Q: What surface of the target does this binder cover?

A: The target is a DUF3606 domain-containing protein, and the 75-residue minibinder covers a largely hydrophobic face of its strands, pairing with one strand edge. All structures and effects on binding described here are computed, not measured.

Q: The target sequence is: MDRETRKHTELIHEGKYAAEVEIEFHYSDESWSPTMSANDAKKLDAVRSALRRNDIPEAAKYARLFELKPISA

The starting binder is: MSKMKKLKAIAILIDKDGNEILKLSFEVEVPEDASEDELTKMAIKALKEKAKGDPEFTAKAAKAEILLGIEPPPQ

Call the running best the template, and let residues be the binder's unless marked as the target's. What does M1S+I14L+K23N do?

A: M1 has no stable contact, I14 grazes target H13, and K23 lies against target L11, hydrogen-bonding to its backbone. Predicted affinity is higher, and this candidate becomes the template. N23 stays against target L11 without the hydrogen bond, while L14 settles onto target H13. That closer fit may help, though no substitution is isolated.

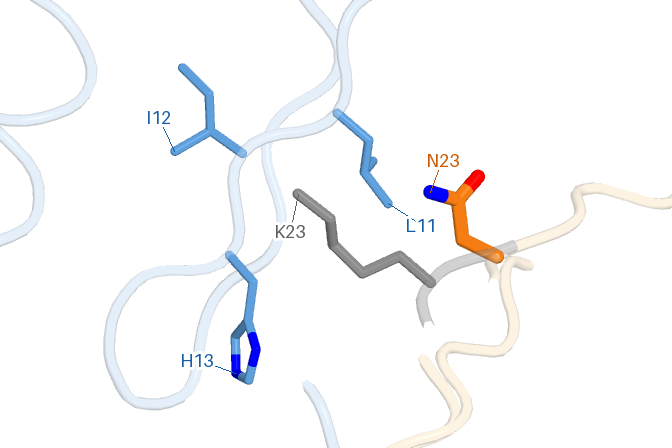
K23N beside target L11, I12 and H13, with the old side chain gray, the new one orange and target residues blue. In every panel, a dashed line is a polar contact in that particular model; the description keeps to bonds found in a majority of the models.

Q: What about K41R+P72I?

A: K41 makes no lasting contact, and P72 only brushes target L65. The pair is predicted to improve binding and is carried forward. I72 rests against target Y17, L65, F66 and E67, and backbone hydrogen bonds join I72 to target L65 and I70 to target E67. Proline lacks an amide hydrogen, so replacing it plausibly extends the strand pairing.

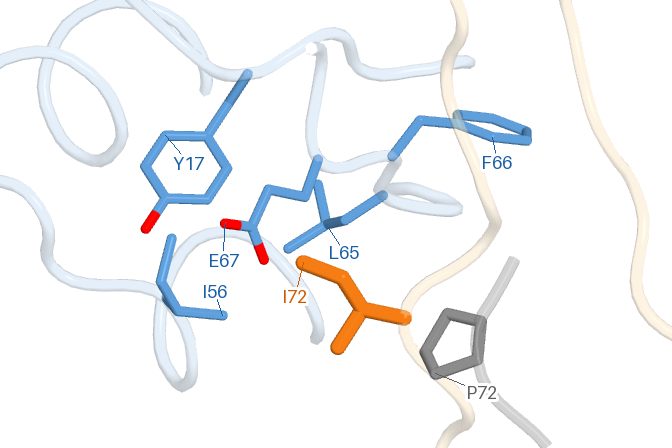
P72I among target Y17, L65, F66 and E67.

Q: And E20I+I66F+E71P?

A: Binder E20 has no steady partner, I66 pairs with target I71, and E71 touches target F66 and forms a salt bridge with target R64. Predicted affinity is about the same, so the template stays. I20 reaches target L11 and H13, and F66 adds target A73, perhaps offsetting the lost salt bridge.

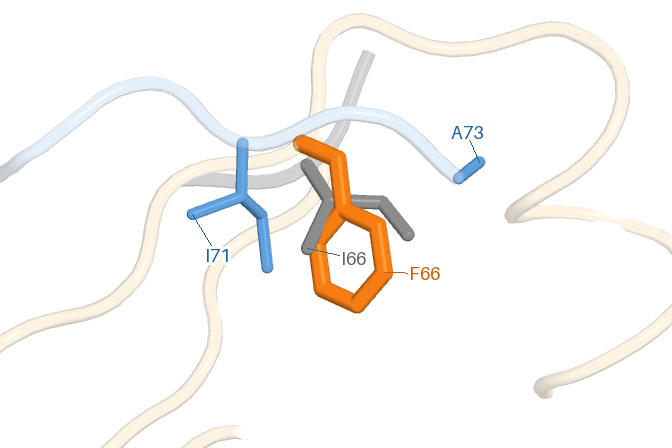
I66F beside target I71 and A73.

Q: How does A9D+L67F fare?

A: A9 skims target F66, while L67 sits against target L68 and P70. The pair is predicted to be harmless but is not kept. F67 also reaches target K69, but T40 loses its hydrogen bond to that residue, so gains and losses may cancel.

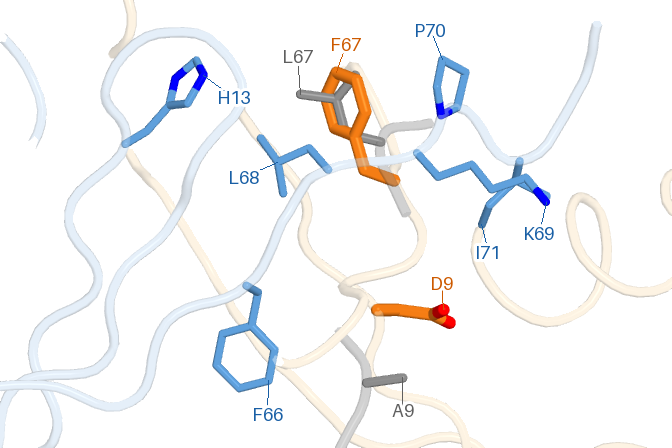
L67F+A9D with target F66, L68, K69, P70 and I71.

Q: What happens with I10Y+E20V+I70K?

A: I10, in the first strand, contacts target F66 and L68, binder E20 has no regular partner, and I70 pairs with target E67. This candidate comes out far behind in the prediction. K70 keeps the pairing, but Y10 trades target F66 for L11 and H13, and I12 loses target L68. Tyrosine may be too bulky here, though the other substitutions could contribute.

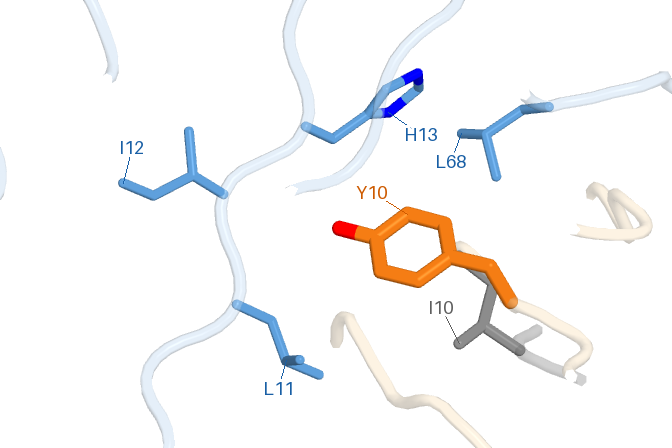
I10Y with target L11, H13 and L68, the old binder overlaid on the new pose.

Q: And I10V+E36D?

A: I10 lies against target F66 and L68; E36, in the helix, forms a salt bridge with target K69 near the like-charged target E67. The prediction hardly changes, and the template stands. V10 keeps only target L68, and D36 touches target I71 and S72. Losing an attraction along with a repulsion may even out.

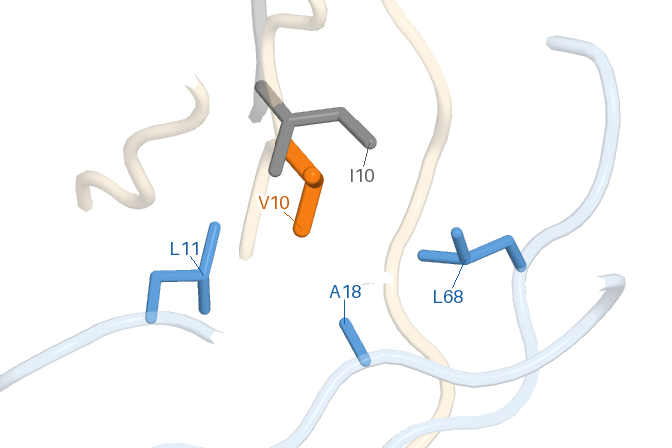
I10V with target L11, A18 and L68, the old binder overlaid on the new pose.

Q: What does S2P+K8H do?

A: S2 has no stable contact. K8 touches target F66 and forms a salt bridge with target E20, but also lies against the positive target R64. The calculation favors this candidate, which becomes the template. H8 hydrogen-bonds to target E20 and still touches R64 and F66 there. A mostly neutral histidine may ease repulsion, although P2 could matter without making contact.

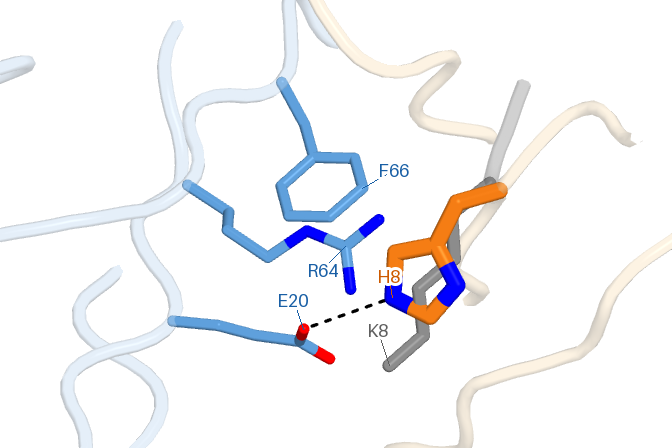
K8H beside target E20, R64 and F66.

Q: How about H8R+S25F+I66L?

A: H8 has the contacts just described, S25 in the second strand grazes target E20, and I66 pairs with target I71. Predicted affinity is far lower. R8 forms a salt bridge with target E20 but brings positive charge near target R64, and L66 keeps the pairing. F25 lands on target L11 while I12 loses target L11 and L68, suggesting that the ring disturbs existing packing.

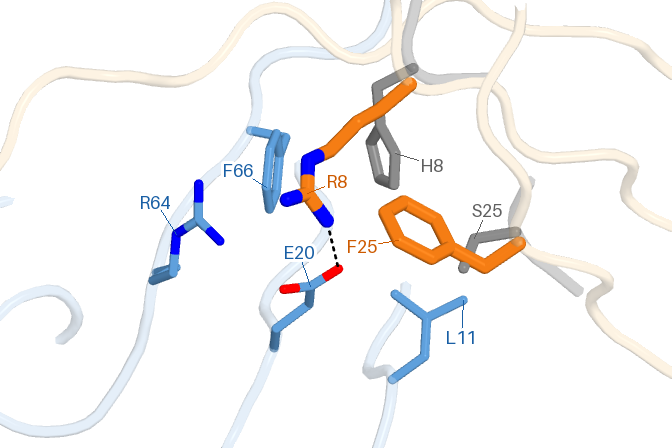
H8R+S25F with target L11, E20, R64 and F66, the old binder overlaid on the new pose.

Q: And I10V+S25F?

A: I10 now contacts target L11 and F66, and S25 lightly meets target E20. The pair is predicted to impair binding severely. F25 covers target L11, I12 and H13, V10 moves to target L68, and binder I12 again loses contacts. Since valine is tolerated alongside E36D, phenylalanine is the likelier cause.

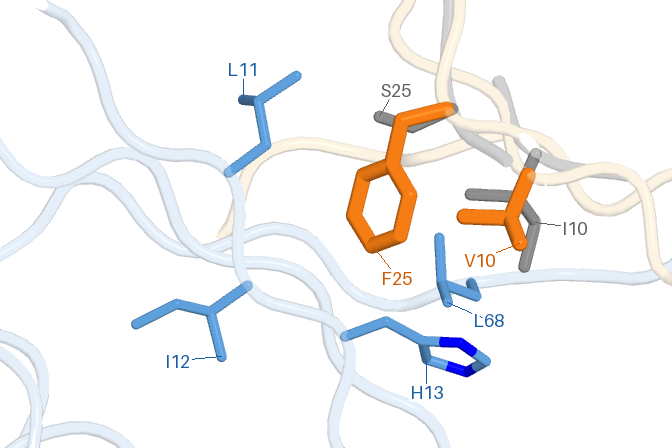
I10V+S25F with target L11, I12, H13 and L68, the old binder overlaid on the new pose.

Q: What of H8R+I10V+E20I?

A: H8 hydrogen-bonds to target E20, I10 touches target L11 and F66, and binder E20 lacks a steady contact. The candidate comes out roughly level in the prediction and is not adopted. R8 makes a salt bridge with target E20, V10 holds target F66, and I20 skims target L11 and H13. Arginine and valine thus seem tolerable, adding to the suspicion of S25F.

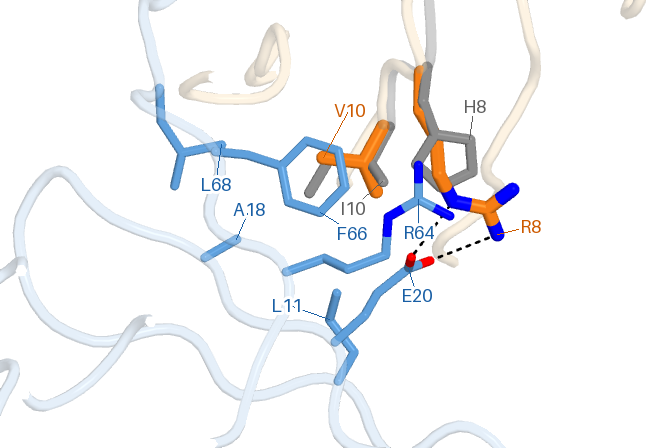
H8R+I10V with target L11, E20, R64 and F66.

Q: How does E65L+L68I+E71V do?

A: Along the third strand, E65 brushes target P70, L68 pairs with target K69 and touches target I71, and E71 has its salt bridge with target R64. The calculation disfavors this candidate. I68 retains the leucine's contacts, while V71 touches target R64 and F66 without the charge pairing, which may account for part of the loss.

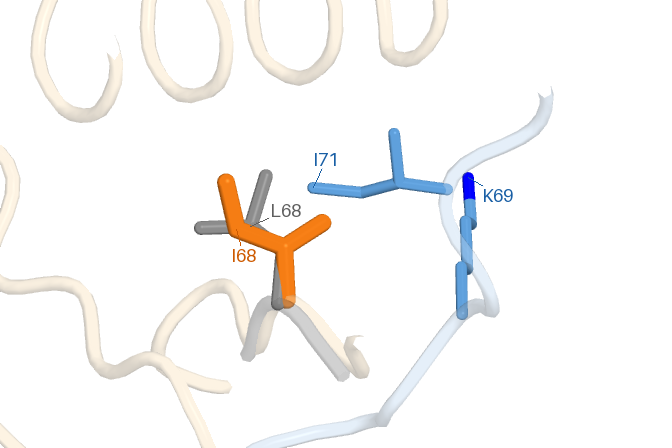
L68I beside target K69 and I71.

Q: And S25F+I44L?

A: S25 grazes target E20, and I44 reaches from the helix to target I71. The pair is predicted to be very harmful. F25 lies across target L11, I12 and H13, I10 leaves target L11 and F66, and L44 has no stable contact. Both crowding and lost helix support may contribute.

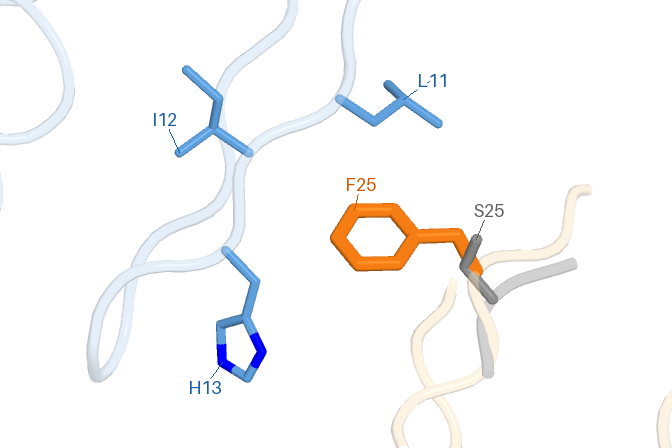
S25F with target L11, I12 and H13, the old binder overlaid on the new pose.

Q: What about S25Y+E65A+L68Q?

A: S25 and E65 skim target E20 and P70 respectively; L68 pairs with target K69 and leans on target I71. Predicted affinity is much lower. No reliable pose emerges, so contacts cannot explain the result.

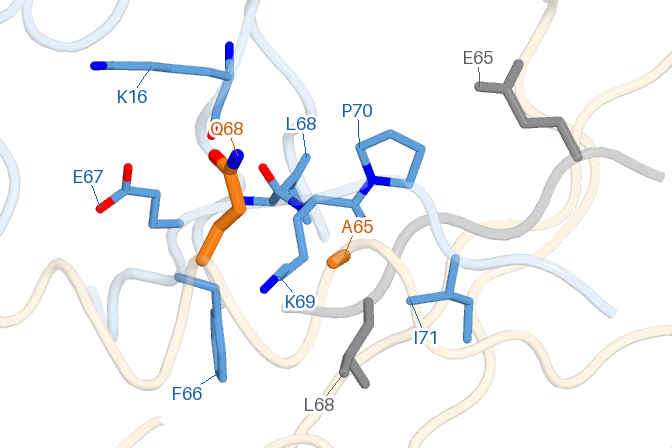
L68Q+E65A near target K69, P70 and I71, the candidate overlaid on the template's pose.

Q: And S25Y+T40Q?

A: S25 only just reaches target E20, as T40 does target K69. This candidate comes out behind in the prediction. Y25 brushes target L11 and Q40 meets target I71, while I10 loses target L11 and F66. An aromatic ring at position 25 again seems to unsettle the neighboring strand's contacts.

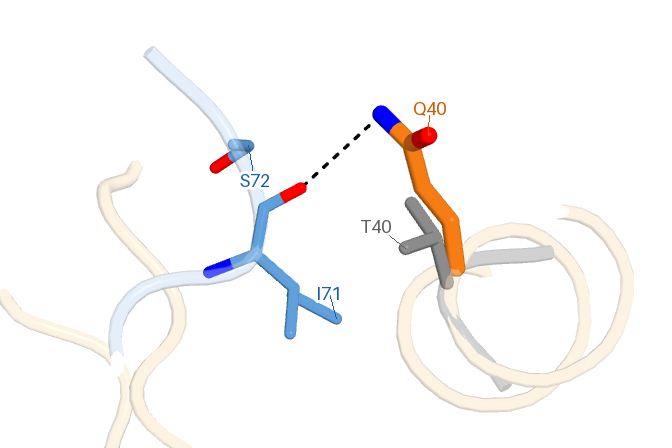
T40Q with target I71 and S72, the old binder overlaid on the new pose.

Q: What happens with L68G+I72N?

A: L68 and I72 pair with target K69 and L65, and both supply hydrophobic packing. The calculation strongly disfavors the change. Neither new residue holds a contact, and the binder sits differently. Flexible glycine and polar asparagine probably undermine the paired strand.

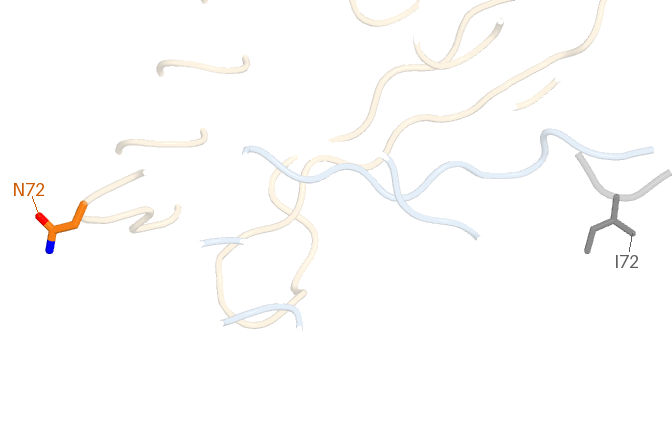
I72N with the old binder overlaid on the new pose and no target residue near enough to draw.

Q: How about A9M+I72R?

A: A9 grazes target F66, and I72 nestles against target Y17, L65, F66 and E67. Predicted affinity is lower. The pose shifts, M9 skims target I71, and R72 keeps the backbone bond but moves its side chain to target I56. A charged residue may suit the isoleucine's site poorly.

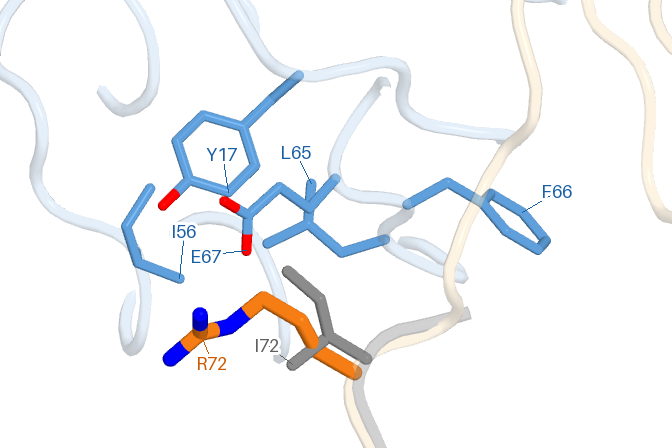
I72R with target Y17, I56, L65, F66 and E67.

Q: And I70T+I72M?

A: I70 pairs with target E67, and I72 fills that same site beside target Y17. This candidate falls far behind in the prediction. Both new residues keep those contacts and M72 adds target I56, so local contacts do not explain the drop. Elsewhere, I10 loses target F66 and I12 loses target L11.

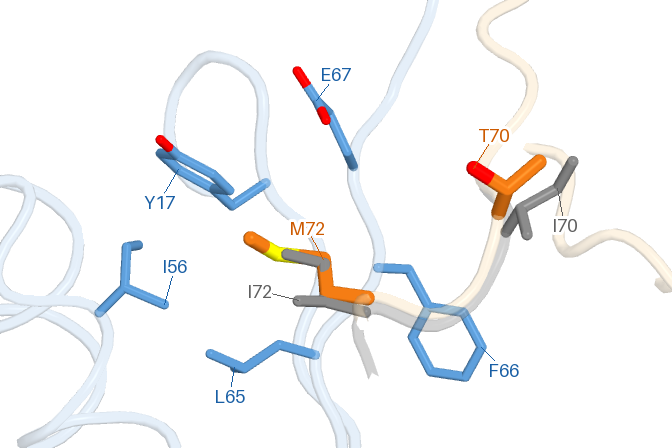
I72M+I70T with target Y17, I56, L65, F66 and E67.

Q: Which design is best overall?

A: The template carrying M1S+S2P+K8H+I14L+K23N+K41R+P72I, which has a confidently modelled interface and far higher predicted affinity than the start. Its sequence is: SPKMKKLHAIAILLDKDGNEILNLSFEVEVPEDASEDELTRMAIKALKEKAKGDPEFTAKAAKAEILLGIEIPPQ

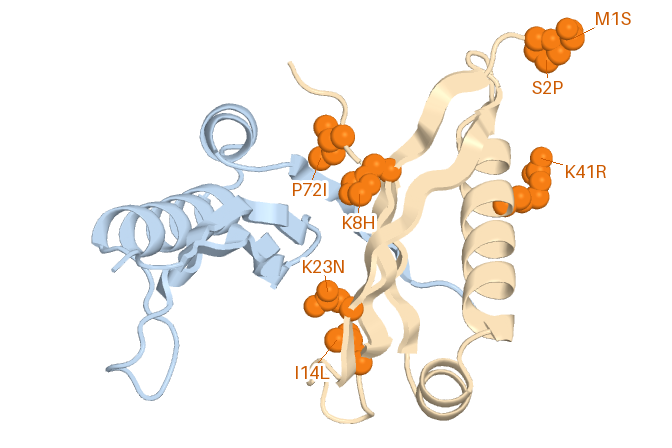
The final complex, with the target pale blue, the binder pale orange and side chains that differ from the start as orange spheres.

Q: What does this target want from a binder?

A: The predictions favor extended backbone pairing, joining binder positions 66, 68, 70 and 72 to target I71, K69, E67 and L65. Hydrophobic side chains suit this stretch, notably isoleucine at 72, with I44 supporting it from the helix. They also favor medium aliphatic residues at 10 and 12 over target L11, F66 and L68, a hydrogen-bond donor such as histidine at 8 for target E20, and possibly glutamate at 71 for target R64.

Candidates with an aromatic residue at 25, tyrosine at 10, glycine at 68, or polar residues at 68, 70 or 72 are all disfavored. Because substitutions always come in groups, each of these preferences remains an inference.